The target is ArdR, a small antirestriction protein from Pseudomonadota. Its binding site takes in the N-terminal helix, a stretch of strand and turn bearing acidic and aromatic side chains, and neighboring loops. The binder is an antibody Fv with a heavy chain (HC) and a light chain (LC), each numbered sequentially.

Target sequence: MTQLIEALRATATRWRAGNQEHPGGVVLVWEGEVYGWKNELRDPESERPGTYAVDKAGVVFKAEGGDNYNGAKAWVAVDPDGR

Starting antibody: VH: EVQLQQSGPELVQPGASVKISCKTSGYPFIILMIHWVKQSHGKSLEWIGGILSFDGKTSYKQSFKDKATLTVDKSSSTAYMELNSLTSEDSAVYYCATSLSKYWGQGTLVTVSA VL: DILLTQSPAILSVSPGERVSFSCRASQSVRKFLHWFQQRINGSPRLLIEYTSVLASGIPSRFSGSGSGTDFTLTINSVESEDIADYYCQQLGFYPRTFGSGTKLEIK

Modelled complex:
């Protein structure tokens, strides 16, 4: 878990360095690859369950609930030590 | 630069097995899902399955569940696909690709001599 | 499994022409459709991700549009280097599936 979260943070940081026109917000990651960015954490139903979102502070969120057809139900913060 | 380097071509007899490697460089391997794709000569691409590098969890297309076995070696950043009980229908080029299919290996030609 | 039907099987055009490739899904794949180019003896190359987003390093003459079940890849001015097979892929639902491809020929 900790290694995964650190890799997600590093991946998001690398993306932000090359995409400075998108400050703040959250970087969207699917199965380890960045596919998008949102100006704030919102609209979980636009994403599939299992999508990660990483904010500028390095807080990692996971899209949970729902299904791929209807989208996810909520963004849930991921605890580096427990989730 | 992200690269997926596959093992070289294989010429094998019916009934044998083959193990294809896919080494990742230029990206954190542990975070990726590695997908495998079959392309028979003159035909479209067919998804075989995928493996999450972090914990080795697999997903397979049902038709490949008894044909293919996916594994990873995190220490070498390498994913593997083993194909068993080979027949002429398994002759194809096999590709590995990253999670969103952004990066692809160069392909591995498997020829099953009939 | 979600069937992706590409039409036509072969497109034959002159250099500089605008060409469009069609991909139709048997059920909605929402935005989760990618387009690939494959040159002879080459690996697939990602052109368009998520219906309409141009992939890194891909020339701006390529574009994608559509949603749900009906998708289009467009080359607004075909160049000789565009001779290749073109495939659509849905990756929103398992098993992931590919279209049968459209071959682009240059007269």
């Amino acid at each position: 878990m900790t290694q995964l979260i650190e890799a997600l943070r590093a991946t998001a940081t690398r993306w932000r360095a090359g995409n400075q026109e998108h400050p703040g917000g959250v970087v969207l990651v699917w199965e380890g690859e960045v596919y998008g960015w949102k100006n704030e954490l919102r609209d979980p139903e636009s994403e599939r369950p299992g999508t990660y979102a990483v904010d500028k502070a390095g807080v990692v969120f996971k899209a949970e609930g729902g299904d791929n057809y209807n989208g996810a139900k909520a963004w849930v913060a991921v605890d580096p030590d427990g989730r | 630069e992200v690269q997926l380097q596959q093992s070289g071509p294989e010429l094998v007899q019916p009934g044998a097995s083959v193990k294809i490697s896919c080494k990742t460089s230029g990206y954190p391997f542990i975070i990726l899902m590695i997908h495998w794709v079959k392309q028979s000569h003159g035909k479209s691409l067919e998804w075989i399955g995928g493996i999450l590098s972090f914990d080795g969890k697999t997903s397979y297309k049902q038709s490949f569940k008894d044909k293919a076995t996916l594994t990873v070696d995190k220490s070498s950043s390498t994913a593997y696909m083993e194909l068993n009980s080979l027949t002429s229908e398994d002759s194809a080029v096999y590709y590995c690709a990253t999670s969103l299919s952004k990066y692809w290996g160069q392909g591995t030609l498997v020829t099953v001599s009939a | 499994d979600i069937l992706l039907t590409q039409s036509p099987a072969i497109l034959s055009v002159s250099p500089g022409e605008r060409v469009s490739f069609s991909c139709r899904a048997s059920q909605s794949v929402r935005k989760f459709l990618h387009w690939f180019q494959q040159r002879i003896n080459g690996s697939p190359r990602l052109l368009i991700e998520y219906t309409s987003v141009l992939a890194s390093g891909i020339p701006s003459r390529f574009s994608g549009s559509g949603s749900g079940t009906d998708f289009t890849l467009t080359i607004n001015s075909v160049e000789s280097e565009d001779i290749a097979d073109y495939y659509c892929q849905q990756l929103g639902f398992y098993p992931r599936t590919f279209g049968s491809g459209t071959k682009l020929e240059i007269k």

All structures and effects described here are computed, and none has been checked by experiment. Each design is compared with the parent, the best sequence up to that point. Residues marked HC or LC belong to the antibody, and all others belong to ArdR.

## Design 1: LC Arg30→Ser + LC Phe32→Leu

LC Arg30 hydrogen-bonds to the backbone of Glu45 and Asn68 and rests against Tyr69, while LC Phe32 lies against Arg48. The pair of substitutions is predicted to diminish binding. Serine makes no lasting contact and leucine only grazes Arg48, probably because one lacks arginine's reach and the other phenylalanine's flat face.

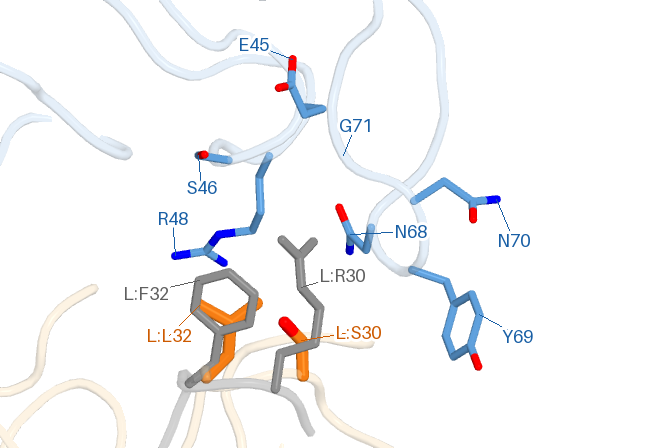
LC Arg30→Ser + LC Phe32→Leu near Glu45, Arg48, Asn68 and Tyr69, with old side chains gray, new ones orange and target residues blue. Throughout, dashed lines are the polar contacts of just the one model drawn; the discussion ignores those that don't recur across predictions.

## Design 2: HC Ser99→Tyr + LC Arg30→Asn

HC Ser99 nestles against Glu31 and Glu33, bonding to the backbone of the first and using its own backbone to bond to the second. LC Arg30 reaches Glu45, Asn68 and Tyr69. The modelled interaction gets much weaker. No reliable pose emerges, though a bulky ring in serine's place could plausibly crowd the target.

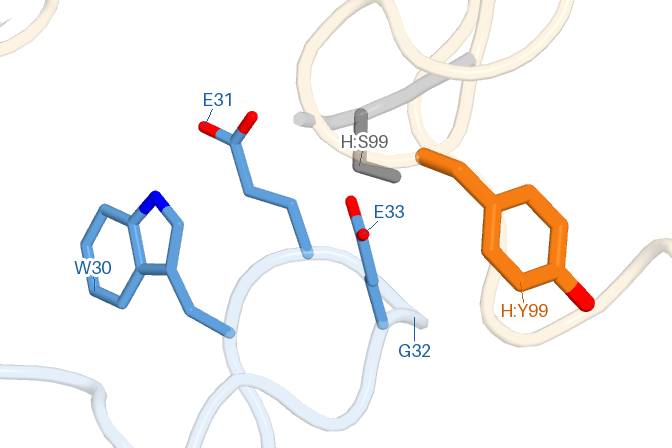
HC Ser99→Tyr beside Trp30, Glu31 and Glu33.

## Design 3: HC Ser99→Thr + HC Ser101→Arg

HC Ser99 contacts both Glu31 and Glu33, whereas HC Ser101 only brushes Glu33. This design is disfavored by the calculation. Its placement is uncertain, so neither threonine's extra methyl group nor the long arginine can be singled out.

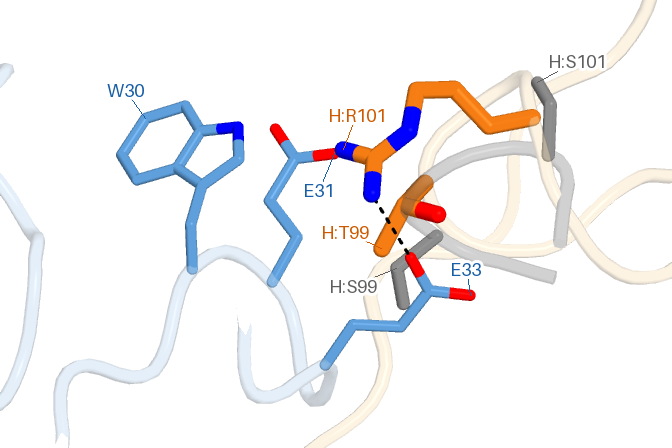
HC Ser99→Thr + HC Ser101→Arg near Trp30, Glu31 and Glu33.

## Design 4: HC Phe54→Ile + HC Ser99→Val

HC Phe54 covers Leu4 on the helix, and HC Ser99 lies against the two glutamates. The result is expected to be a weaker binder, and it has no dependable pose. Three larger residues at HC 99 have now accompanied losses, which suggests tight space, although each came with a second substitution.

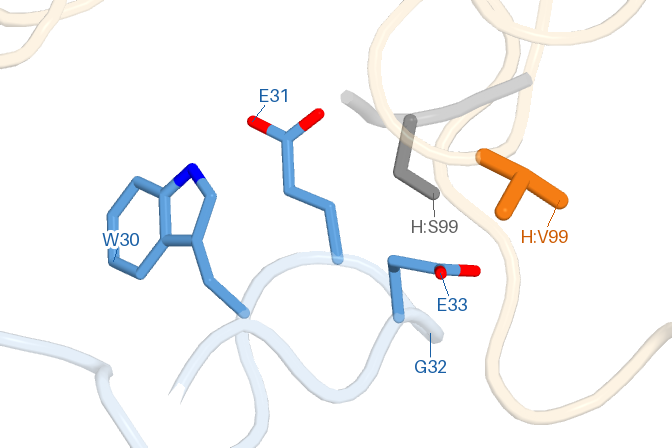
HC Ser99→Val beside Trp30, Glu31 and Glu33.

## Design 5: HC Thr98→Lys + LC Phe32→Asp

HC Thr98 hydrogen-bonds to Glu33, and LC Phe32 leans on Arg48. The modelled interaction gets weaker, and the complex cannot be placed with confidence. Both new charges are opposite to those of the nearby target residues, but charge matching is evidently not enough for this pair.

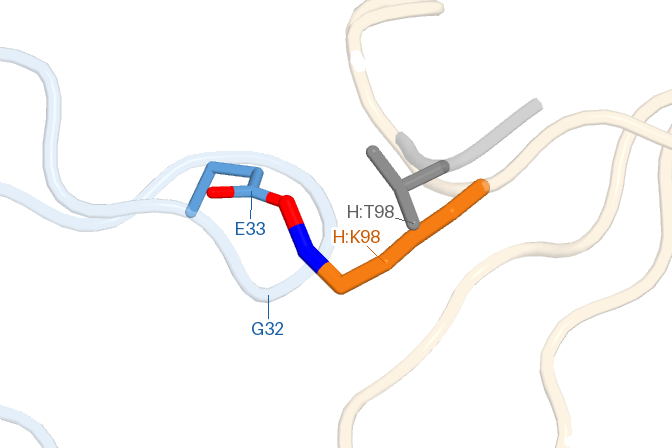
HC Thr98→Lys near Gly32 and Glu33.

## Design 6: HC Lys102→Asn + LC Phe32→Gln

HC Lys102 runs along Glu33 and bonds to the backbone of Val34, while LC Phe32 meets Arg48. Together the substitutions are predicted to diminish binding sharply. With no trustworthy structure to inspect, lost reach in the HC and a lost aromatic face in the LC both remain possible causes.

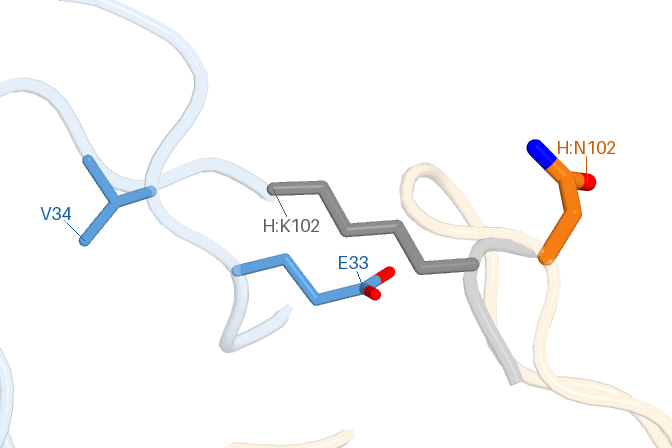
HC Lys102→Asn near Glu33 and Val34.

## Design 7: HC Phe54→Tyr + HC Lys102→Ser

HC Phe54 touches Leu4, and HC Lys102 touches Glu33 and Val34. Predicted binding is essentially unchanged. Tyrosine keeps the Leu4 contact and adds a hydrogen bond to the Met1 backbone, while serine gives up Val34 but bonds to Glu33. Gains and losses may cancel, and a positive charge at HC 102 appears dispensable here. The parent stays.

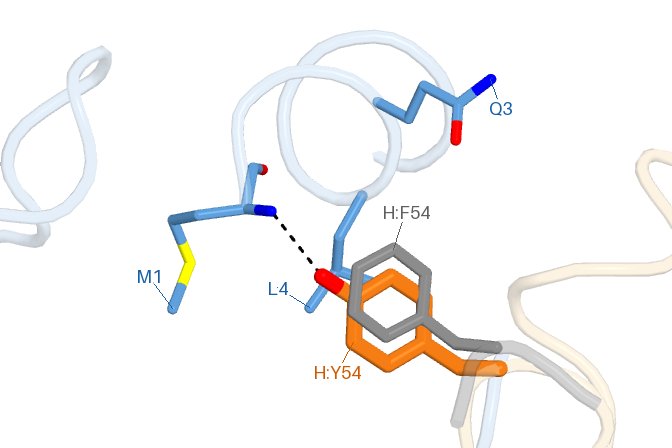
HC Phe54→Tyr near Met1, Gln3 and Leu4.

## Design 8: HC Thr98→Asn + HC Lys102→Asn

Both original residues engage Glu33, and HC Lys102 also reaches Val34. The calculation disfavors this design. HC Asn98 preserves the hydrogen bond to Glu33, but HC Asn102 finds no stable partner, and the backbone of HC Ser99 loses its bond to Glu33. A looser hold on this glutamate is a likely explanation.

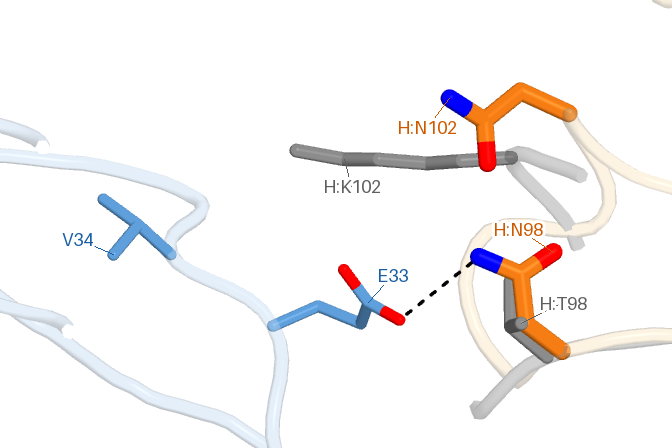
HC Thr98→Asn + HC Lys102→Asn near Glu33 and Val34.

## Design 9: HC Pro28→Ser + LC Gly92→Met

HC Pro28 skims Thr11 and Arg14, and the backbone of LC Gly92 bonds to Asn68. This variant is expected to be a weaker binder. Serine stays just as peripheral, while methionine keeps the bond and adds packing with Asn68 and Tyr69. These local contacts do not explain the decline, though HC Leu32 and HC Ser99 both lose packing with Glu33.

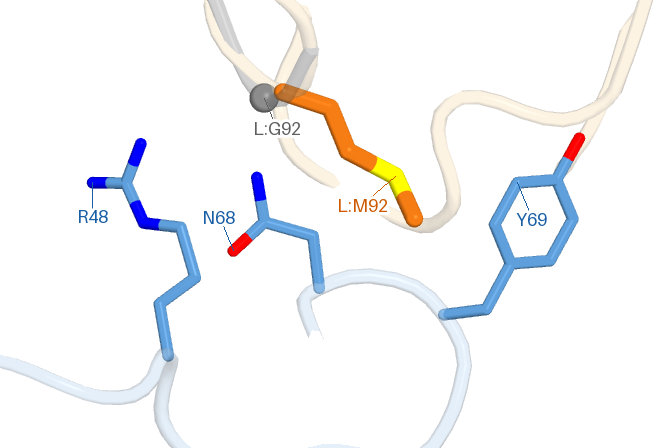
LC Gly92→Met near Arg48, Asn68 and Tyr69.

## Design 10: HC Ile31→Tyr + LC Gly92→Glu

HC Ile31 fits against Ala7, Leu8 and Gly32, where helix meets turn, and LC Gly92 bonds to Asn68. The modelled interaction gets far weaker, and no convincing arrangement is found. Tyrosine may be too large for that nook, or the added charge may be unwelcome.

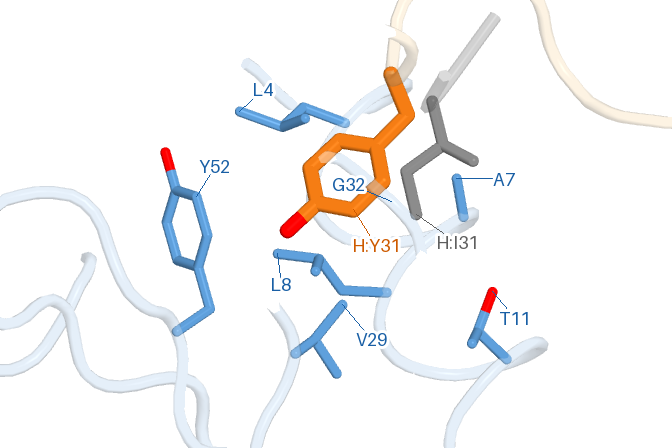
HC Ile31→Tyr near Leu4, Ala7, Leu8, Thr11 and Gly32.

## Design 11: HC Met33→Val + LC Gly92→Leu

HC Met33 sits against Glu31, and LC Gly92 offers Asn68 only a backbone bond. The combination is predicted to boost binding and becomes the parent. Valine still touches Glu31, and leucine retains the bond while adding side-chain contact with Asn68. HC Tyr27 also gains contact with Glu33, and HC Ile30 with Ala7. Since methionine at LC 92 added packing in a design that lost ground, the gain may depend on leucine's shape, on the compact valine, or on both.

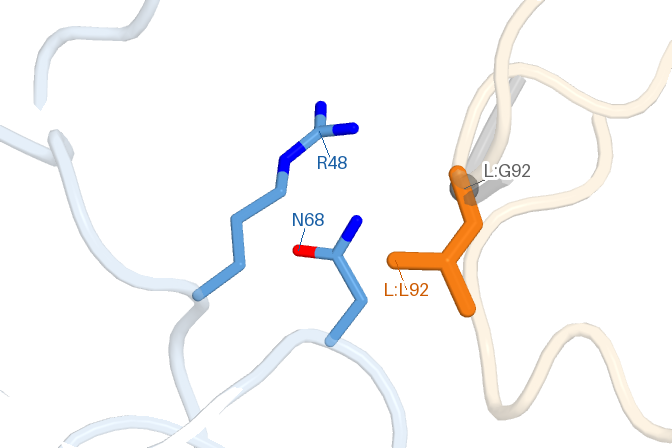
LC Gly92→Leu near Arg48 and Asn68.

## Design 12: HC Leu100→Ile + LC Phe32→Tyr

HC Leu100 lies against Trp30, Glu33 and Tyr35, with a backbone bond to Glu33, and LC Phe32 rests on Arg48. The modelled interaction gets stronger, making this the new parent. Isoleucine keeps the same partners. Tyrosine keeps the ring on Arg48 and adds a hydrogen bond to its backbone, and LC Leu92 now touches Arg48 too. Retaining the ring, which leucine, aspartate and glutamine all lacked, while adding a hydroxyl is a plausible benefit, though isoleucine may contribute.

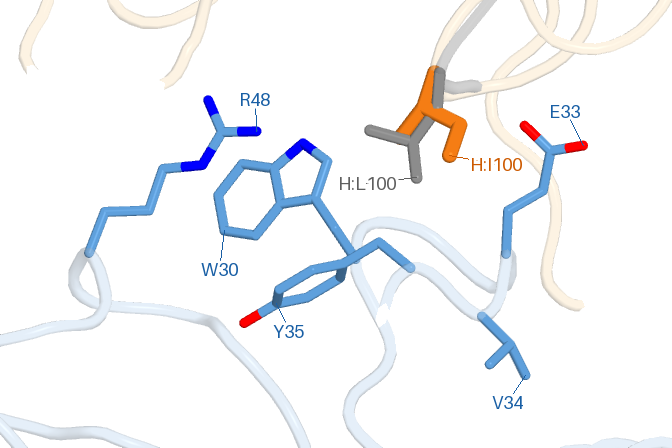
HC Leu100→Ile near Trp30, Glu33 and Tyr35.

## Design 13: HC Ser99→Gly + LC Arg30→Lys

HC Ser99 contacts Glu31 and Glu33, and LC Arg30 bonds to the backbone of Glu45 and Asn68. The calculation rates this design level with the parent, which is retained. Glycine keeps the backbone bond to Glu33, so serine's side chain seems optional. Lysine shifts to Tyr69, touching it and bonding to its backbone, while LC Lys31 loses a salt bridge with Glu47.

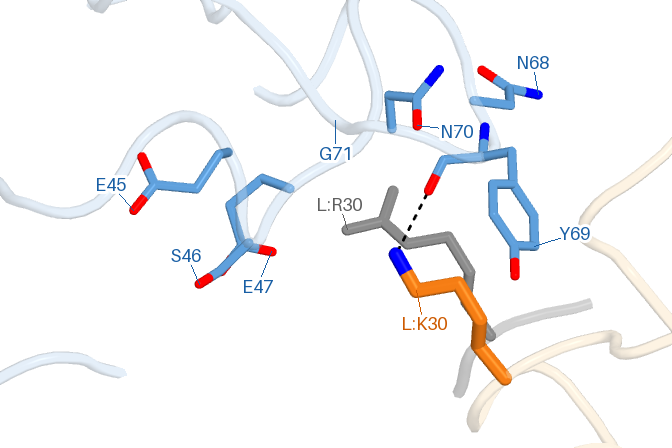
LC Arg30→Lys near Glu45, Glu47, Asn68 and Tyr69.

## Design 14: HC Phe54→Asp + LC Leu91→Asp

HC Phe54 contacts Leu4, and the backbone of LC Leu91 bonds to Arg48. Predicted binding holds about steady, so the parent stands. LC Asp91 keeps that bond and adds a salt bridge to Arg48, but HC Asp54 hardly reaches Leu4. The ion pair may offset the lost hydrophobic contact, or neither may matter much.

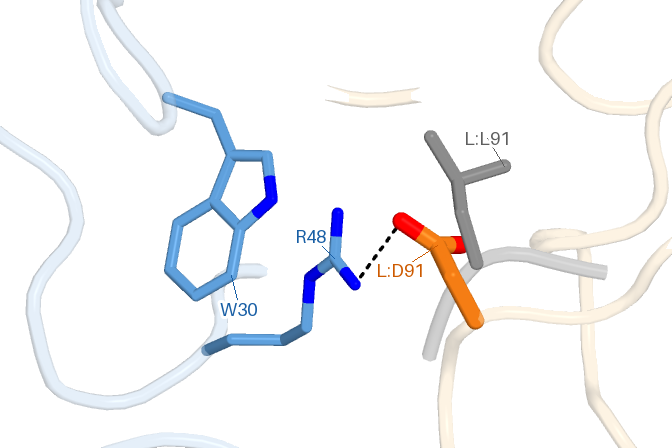
LC Leu91→Asp near Trp30 and Arg48.

## Design 15: HC Ser99→Arg + LC Arg30→Tyr

HC Ser99 adjoins Glu31 and Glu33, while LC Arg30 bonds to Glu45 and Asn68. This is expected to be a much weaker binder, and its pose is unresolved. Even a charge that complements the glutamates seems unable to make up for bulk at HC 99, although the loss of LC Arg30 may share the blame.

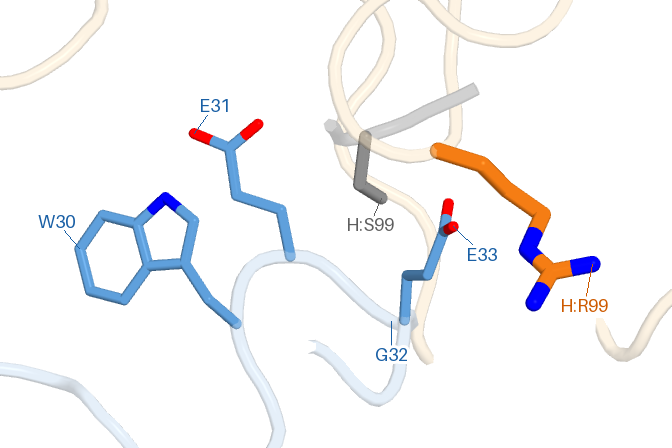
HC Ser99→Arg beside Trp30, Glu31 and Glu33.

## Design 16: HC Ser99→Gly + LC Tyr50→Val

HC Ser99 touches Glu31 and Glu33, and LC Tyr50 lies against Tyr35. This pair is favored by the calculation and is carried forward. Glycine holds the bond to Glu33, and valine still meets Tyr35. HC Val33 gains a backbone-to-backbone bond with Glu31, HC Leu32 moves onto Gly32, and HC Thr98 now packs against Glu33, suggesting a closer fit around the turn. Glycine brought no net gain in design 13, so its partner matters: valine may help here, or lysine may have masked a benefit there.

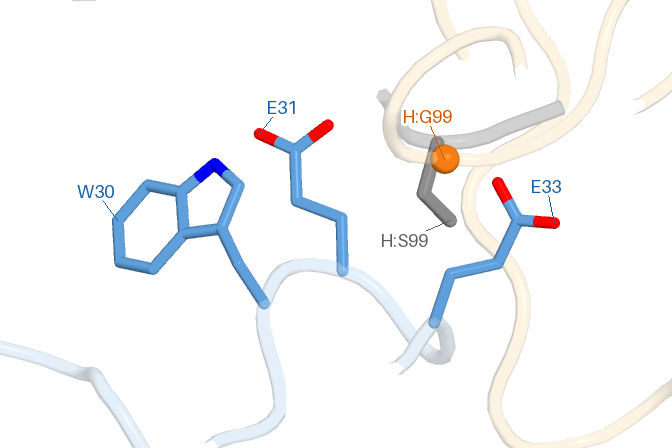
HC Ser99→Gly beside Trp30, Glu31 and Glu33.

## What the predictions favor

Design 16 is the best overall, with a confidently modelled interface and far stronger predicted binding than the starting antibody. It carries HC Met33→Val + HC Ser99→Gly + HC Leu100→Ile + LC Phe32→Tyr + LC Tyr50→Val + LC Gly92→Leu.

Final antibody: VH: EVQLQQSGPELVQPGASVKISCKTSGYPFIILVIHWVKQSHGKSLEWIGGILSFDGKTSYKQSFKDKATLTVDKSSSTAYMELNSLTSEDSAVYYCATGISKYWGQGTLVTVSA VL: DILLTQSPAILSVSPGERVSFSCRASQSVRKYLHWFQQRINGSPRLLIEVTSVLASGIPSRFSGSGSGTDFTLTINSVESEDIADYYCQQLLFYPRTFGSGTKLEIK

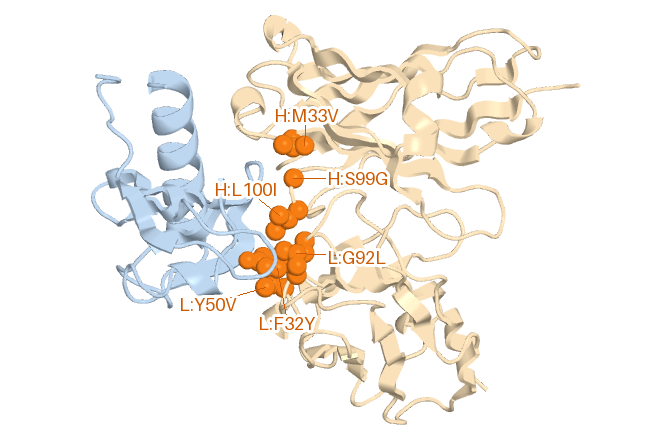
The final complex, with ArdR pale blue, the antibody pale orange and the substituted side chains as orange spheres.

The modelled interface centers on Glu31, Gly32 and Glu33. HC His35, LC Tyr94 and LC Arg96 supply polar partners for Glu31, while HC Thr98 and the backbone of HC 99, 100 and 102 bond to Glu33. Around this core, the predictions favor glycine or serine at HC 99 and branched hydrophobic residues at HC 33, HC 100 and LC 50, the last two meeting Tyr35. HC Ile30 and HC Ile31 cover the helix, while HC 54 appears tolerant.

On the other flank, they favor an aromatic ring at LC 32 against Arg48, preferably tyrosine, whose hydroxyl reaches the Ser46 backbone in the final model. Leucine suits LC 92 beside Asn68, and a long, basic side chain suits LC 30.

They argue against anything larger than serine at HC 99, removing the ring at LC 32, asparagine at HC 102, and adding charges merely because an opposite charge lies nearby. Because every substitution was tested in a pair, these preferences remain inferences about individual positions.